A helical minibinder against bacterial ribosomal protein uL29

The target is uL29, a small protein of the large subunit of the bacterial ribosome. All structures and binding effects described here come from computation, and none has been measured in the laboratory.

Target sequence: MRAKELRELTVEELEHELREATQSIFNLRVQTASGQQLDNVKRFRELRRDIARMKTVLGEKKRIQPEG

Starting binder, 85 residues: LQEHVQEHVSKVHELMAAKSSKDKRRTIKKAEKAKVKLKKAIAKRAEELKNSGDHKAKRHLHDVKLLVGDAELYVQVIKDELANQ

The site is a helical surface where the target's nonpolar L18, I25, F26, V30, A33 and I51 lie among polar T22, Q23 and N27, basic R19, R29, R48 and K55, and acidic E15. The binder meets it with helices 1 and 3. Each design is compared with the reference, the best design so far, which at first is the starting binder.

The binder is modified through V9Y, in helix 1, and its predicted affinity falls. Tyrosine lies against the target's F26 and V30 as valine does, but binder H13 loses its contact with F26 and its hydrogen bond to N27. Binder D70 also leaves F26, while gaining a salt bridge to R48. The large ring probably crowds its neighbours.

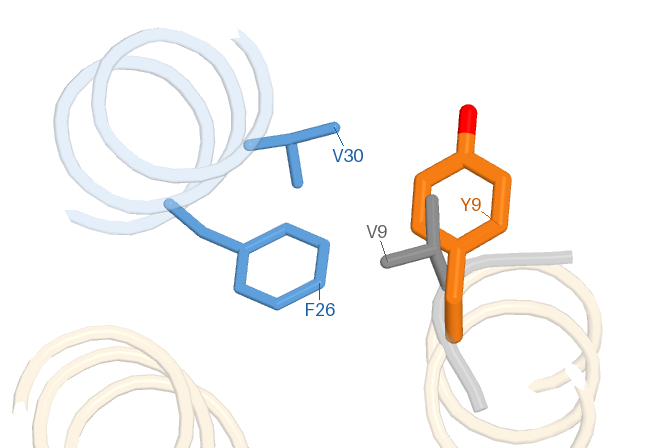
V9Y beside target F26 and V30, with the old side chain gray, the new one orange and the target's residues blue. The close-ups each come from a single predicted structure, whose polar contacts are dashed; a bond that most other predictions lack is treated as absent in the text.

Together, Q2N, M16Q, D70Y and L73Y leave the modelled hold on the target far looser. In helix 1, N2 makes no lasting contact and Q16 keeps target Q23 but loses F26. In helix 3, Y70 gives up F26 and the aspartate's salt bridge to R29, lying instead against I25, R29 and R48, while Y73 adds L18 to the leucine's partners. Thinner packing around F26 may matter, but no single substitution can be blamed.

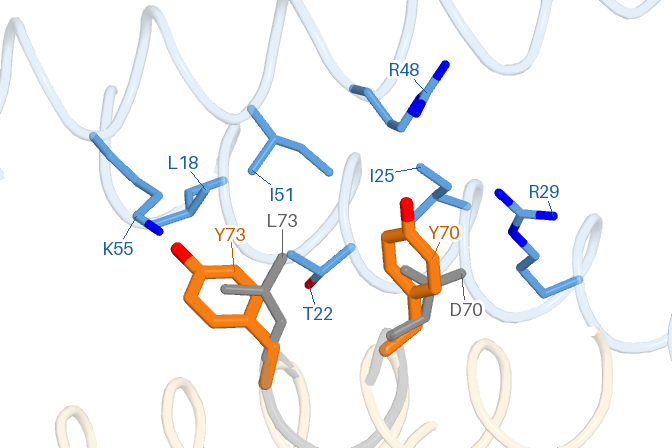
D70Y and L73Y with target L18, T22, I25, R29, R48, I51 and K55.

Once Y74E is introduced in helix 3, the binder is predicted to be much weaker. Tyrosine rests on the target's T22 and Q23 and hydrogen-bonds to Q23. Glutamate reaches only T22, with which it forms a hydrogen bond, and binder E81 stops packing against R19. A small charged group seems a poor replacement for the broad surface of a ring.

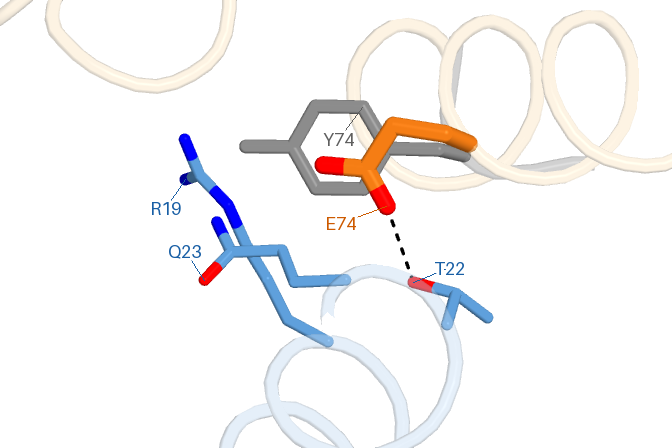
Y74E with target R19, T22 and Q23.

The computed effect of M16A on binding is a reduction. Methionine spans the target's Q23 and F26, whereas alanine only grazes Q23. Binder H13 and D70 lose F26 as well, which suggests that a long side chain here supports the surrounding packing.

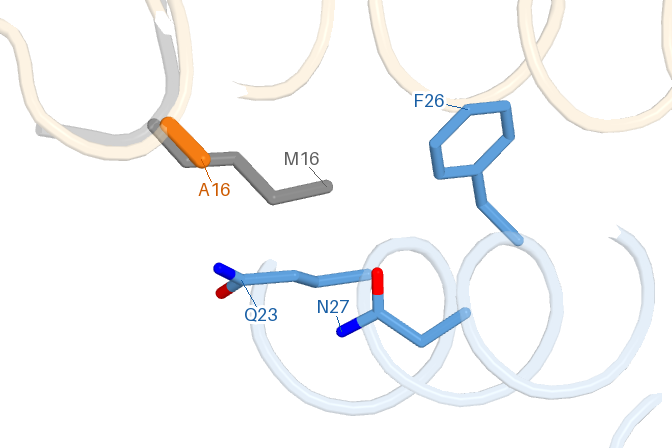
M16A with target Q23, F26 and N27.

With M16K at the same position, predicted affinity falls. Lysine keeps target Q23 and hydrogen-bonds to N27, but misses F26. Binder H13 loses both F26 and its own bond to N27, and D70 exchanges F26 for a salt bridge to R48. Length alone is apparently insufficient, and the side chain may need to be nonpolar at its tip.

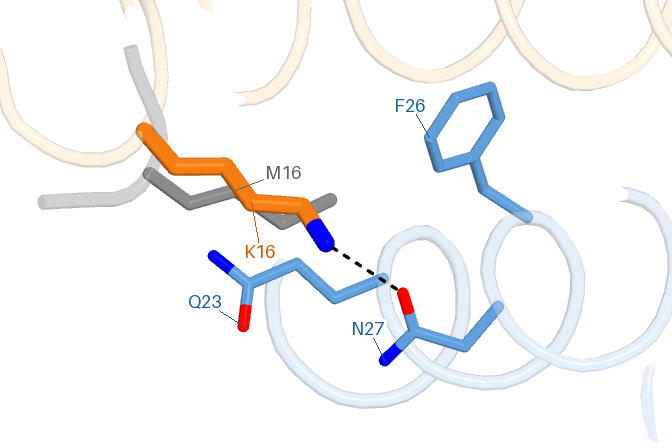
M16K with target Q23, F26 and N27.

Y74F leaves the modelled hold about as it is in the reference. Phenylalanine cannot make the hydrogen bond to target Q23, yet it still covers T22 and Q23 and also meets R19, which binder E81 ceases to pack against. Set beside Y74E, this implies that the ring matters more than the hydroxyl.

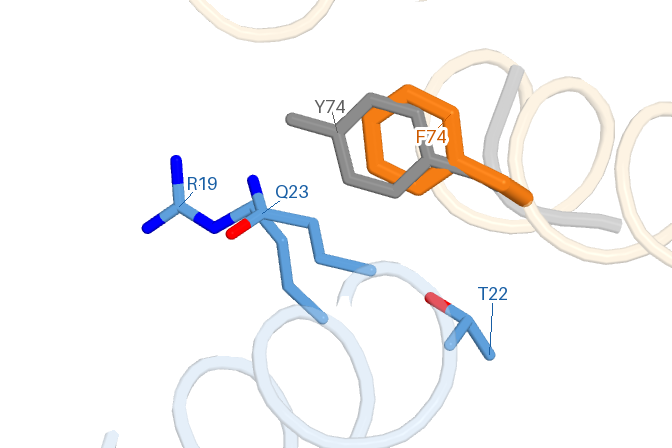
Y74F with target R19, T22 and Q23.

Once V12A is made in helix 1, the binder is expected to be weaker. Alanine still touches the target's F26, and packing against R19 passes from binder E81 to Y74. These contacts do not readily explain the loss, although alanine offers less nonpolar surface than valine.

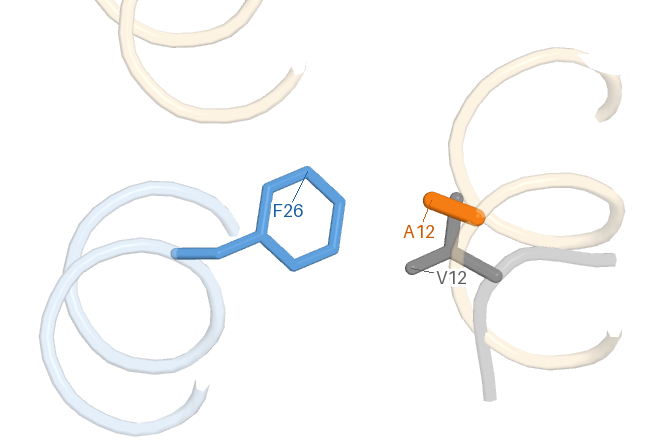
V12A beside target F26.

The predicted effect of V77T, in helix 3, is roughly neutral. Valine touches the target's L18 and R19, and threonine, similar in shape but bearing a hydroxyl, retains L18 alone. The position seems to tolerate some polarity, and V77 stays.

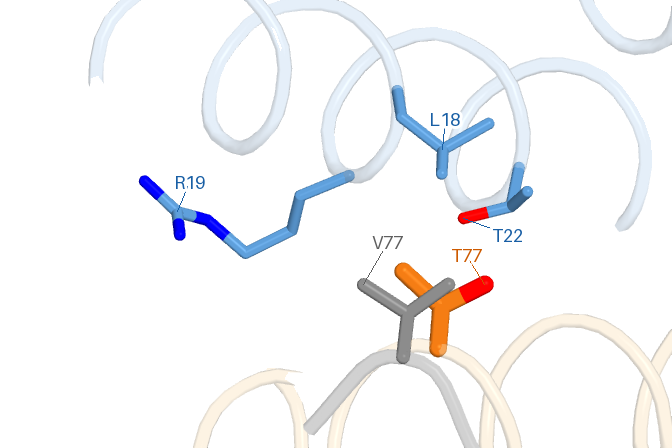
V77T with target L18, R19 and T22.

The substitution L73F lowers the computed affinity. Phenylalanine meets the same target residues as leucine, T22, I51 and K55, while binder D70 slips off I25. The rigid ring finds no new partner and may fit this partly charged patch less well.

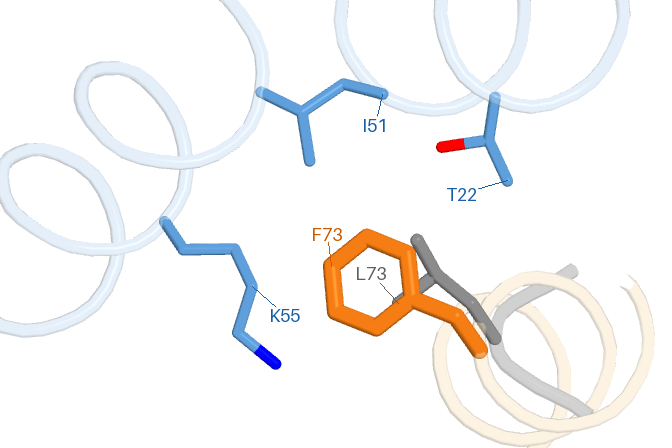
L73F with target T22, I51 and K55.

L73E leaves the predicted hold tighter, and this design becomes the reference. Glutamate gives up the target's I51 but stays against T22 and K55, and it forms salt bridges with R48 and K55. Binder D70 also pairs with R48 and leaves I25. The patch evidently rewards a complementary charge more than nonpolar bulk.

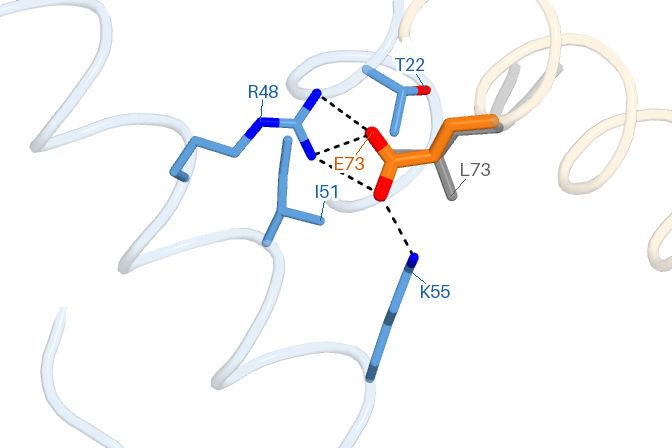
L73E with target T22, R48, I51 and K55.

With A71G introduced into helix 3 of this new reference, the binder is modelled as neither appreciably tighter nor weaker. Alanine rests on the target's F26, which glycine only brushes. Binder H60 gains packing against A33 and D70 regains I25, perhaps offsetting the missing methyl group. A71 is retained.

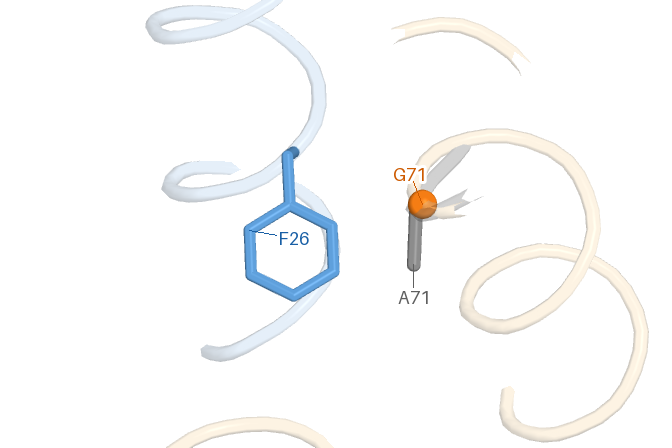
A71G beside target F26.

The effect of M16F on predicted binding is close to neutral, so the reference is unchanged. Phenylalanine covers the target's Q23 and F26 just as methionine does, consistent with a need for a large nonpolar group. Elsewhere, binder Y74 gains R19, while E81 comes up against the like-charged E15.

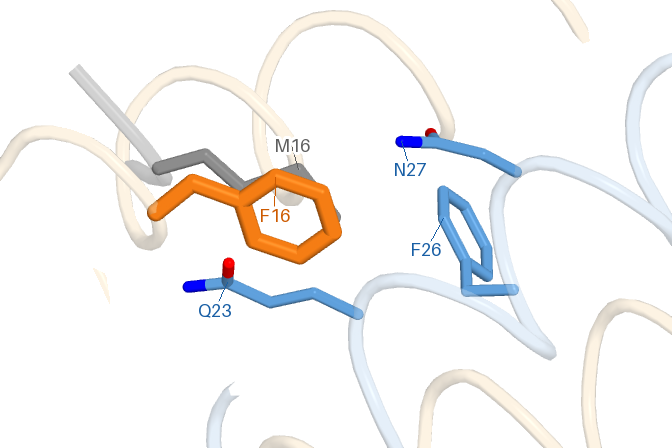
M16F with target Q23, F26 and N27.

The binder is next modified through Q2M, L67Y, D70S and V77F, and its computed affinity falls sharply. M2 remains peripheral, and in helix 3 both Y67 and F77 keep their predecessors' partners, which for position 67 are the target's F26, R29, V30 and A33. S70 hydrogen-bonds to R29 but loses F26 and the salt bridges to R29 and R48. Binder V64 gains A33, yet V9 leaves F26, H13 loses its bond to N27 and E73 leaves T22. The added rings may push the helices out of place, though the individual effects cannot be separated.

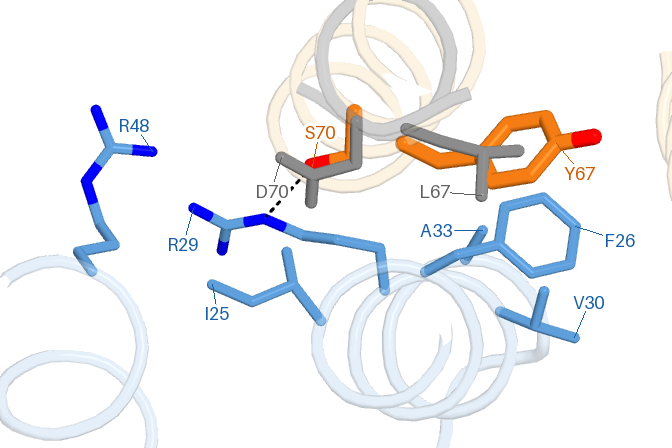
L67Y and D70S with target I25, F26, R29, V30, A33 and R48.

Y74E, now made alongside E73, leaves the modelled hold far looser than in the reference. Glutamate hydrogen-bonds to the target's T22 and the backbone of Q23, but the ring's packing on both is gone. Binder D70 loses F26 and I78 loses R19, and binder K24 approaches the like-charged R19, although H60 gains packing against A33. Again, polar bonds appear unable to replace the aromatic surface.

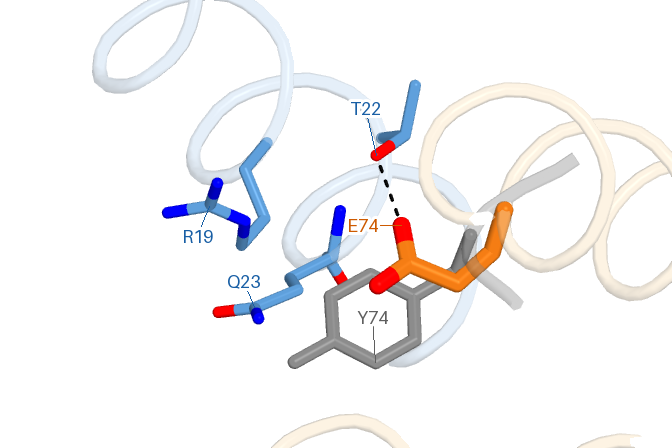
Y74E with target R19, T22 and Q23.

Once V9I, M16F, D70A and N84S are introduced together, the binder is predicted to be tighter, and all four pass into the reference. I9 keeps the target's F26 and V30, F16 keeps Q23 and F26, and S84, like the asparagine, only skims E15 and K62. A70 still touches F26 and R29, without the salt bridges to R29 and R48. Binder Y74 gains R19 and E81 moves against E15, while L67 loses A33 and E73 no longer packs against K55. A more nonpolar setting for F26 is a plausible cause, but M16F alone is about neutral and the others are not tested singly. The salt bridges from position 70 are dispensable in this combination.

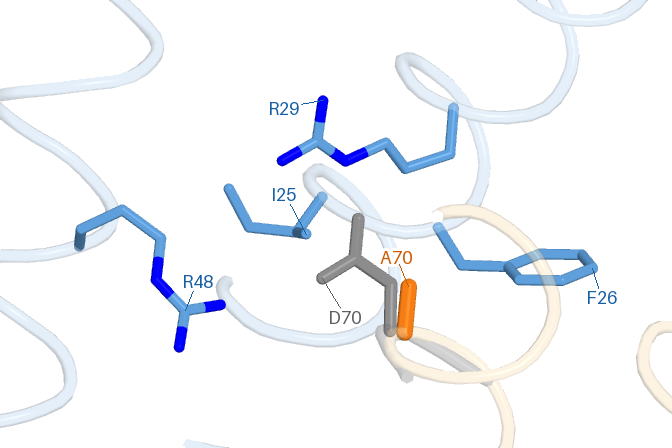
D70A with target I25, F26, R29 and R48.

The computed effect of G69P, in helix 3, is an improvement, and it is carried forward. Neither glycine nor proline has a lasting contact with the target. Binder H8 now meets F26 as I9 leaves it, and A70 loses R29. Proline restricts the backbone and often bends a helix, so it may adjust how this one sits, but the contacts do not establish the cause.

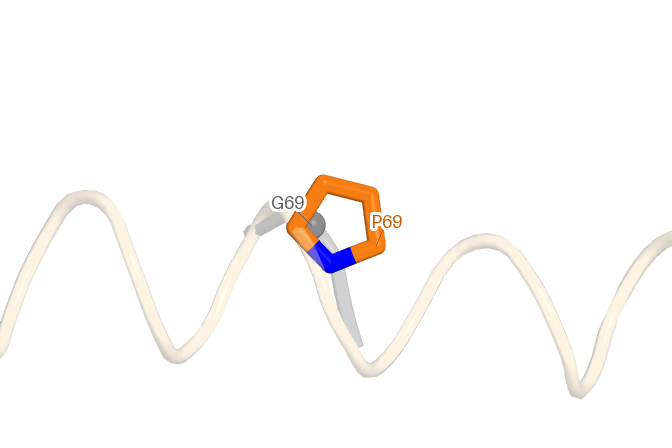
G69P, with no target residue close enough to be drawn.

This last design, carrying V9I, M16F, G69P, D70A, L73E and N84S, is the best overall. It is predicted to bind far better than the starting binder, and its interface is modelled with confidence.

Final binder: LQEHVQEHISKVHELFAAKSSKDKRRTIKKAEKAKVKLKKAIAKRAEELKNSGDHKAKRHLHDVKLLVPAAEEYVQVIKDELASQ

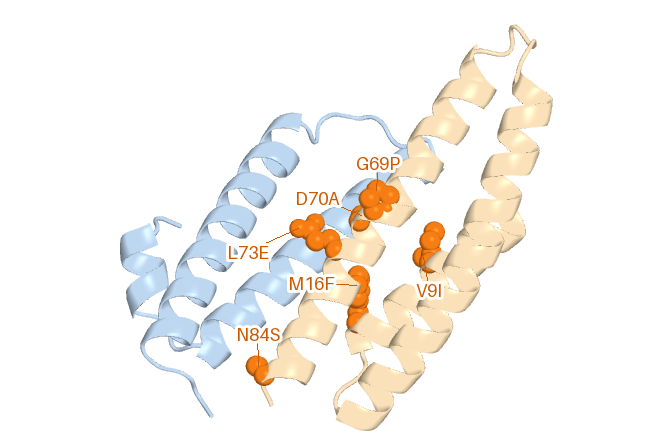
The whole final complex, with the target pale blue, the binder pale orange and the side chains that differ from the start as orange spheres.

The predictions favor a binder that encloses the target's F26, here with H8, V12, H13, F16, L67, A70 and A71, while H13 also hydrogen-bonds to N27. Position 16 prefers a large nonpolar side chain, methionine or phenylalanine, and position 12 prefers valine to alanine. Position 9, beside V30, accommodates valine or isoleucine. In helix 3, the models favor an aromatic ring at 74 over the target's T22 and Q23, and glutamate at 73 facing R48 and K55. Position 70 can do without its charge, 71 and 77 tolerate modest changes, and proline at 69 helps in the one setting tested.

The predictions disfavor tyrosine at 9, alanine or lysine at 16, phenylalanine at 73 and especially glutamate at 74. Charge appears most useful where it meets the target's basic side chains, while the surfaces over F26, T22 and Q23 are better served by close packing than by extra hydrogen bonds.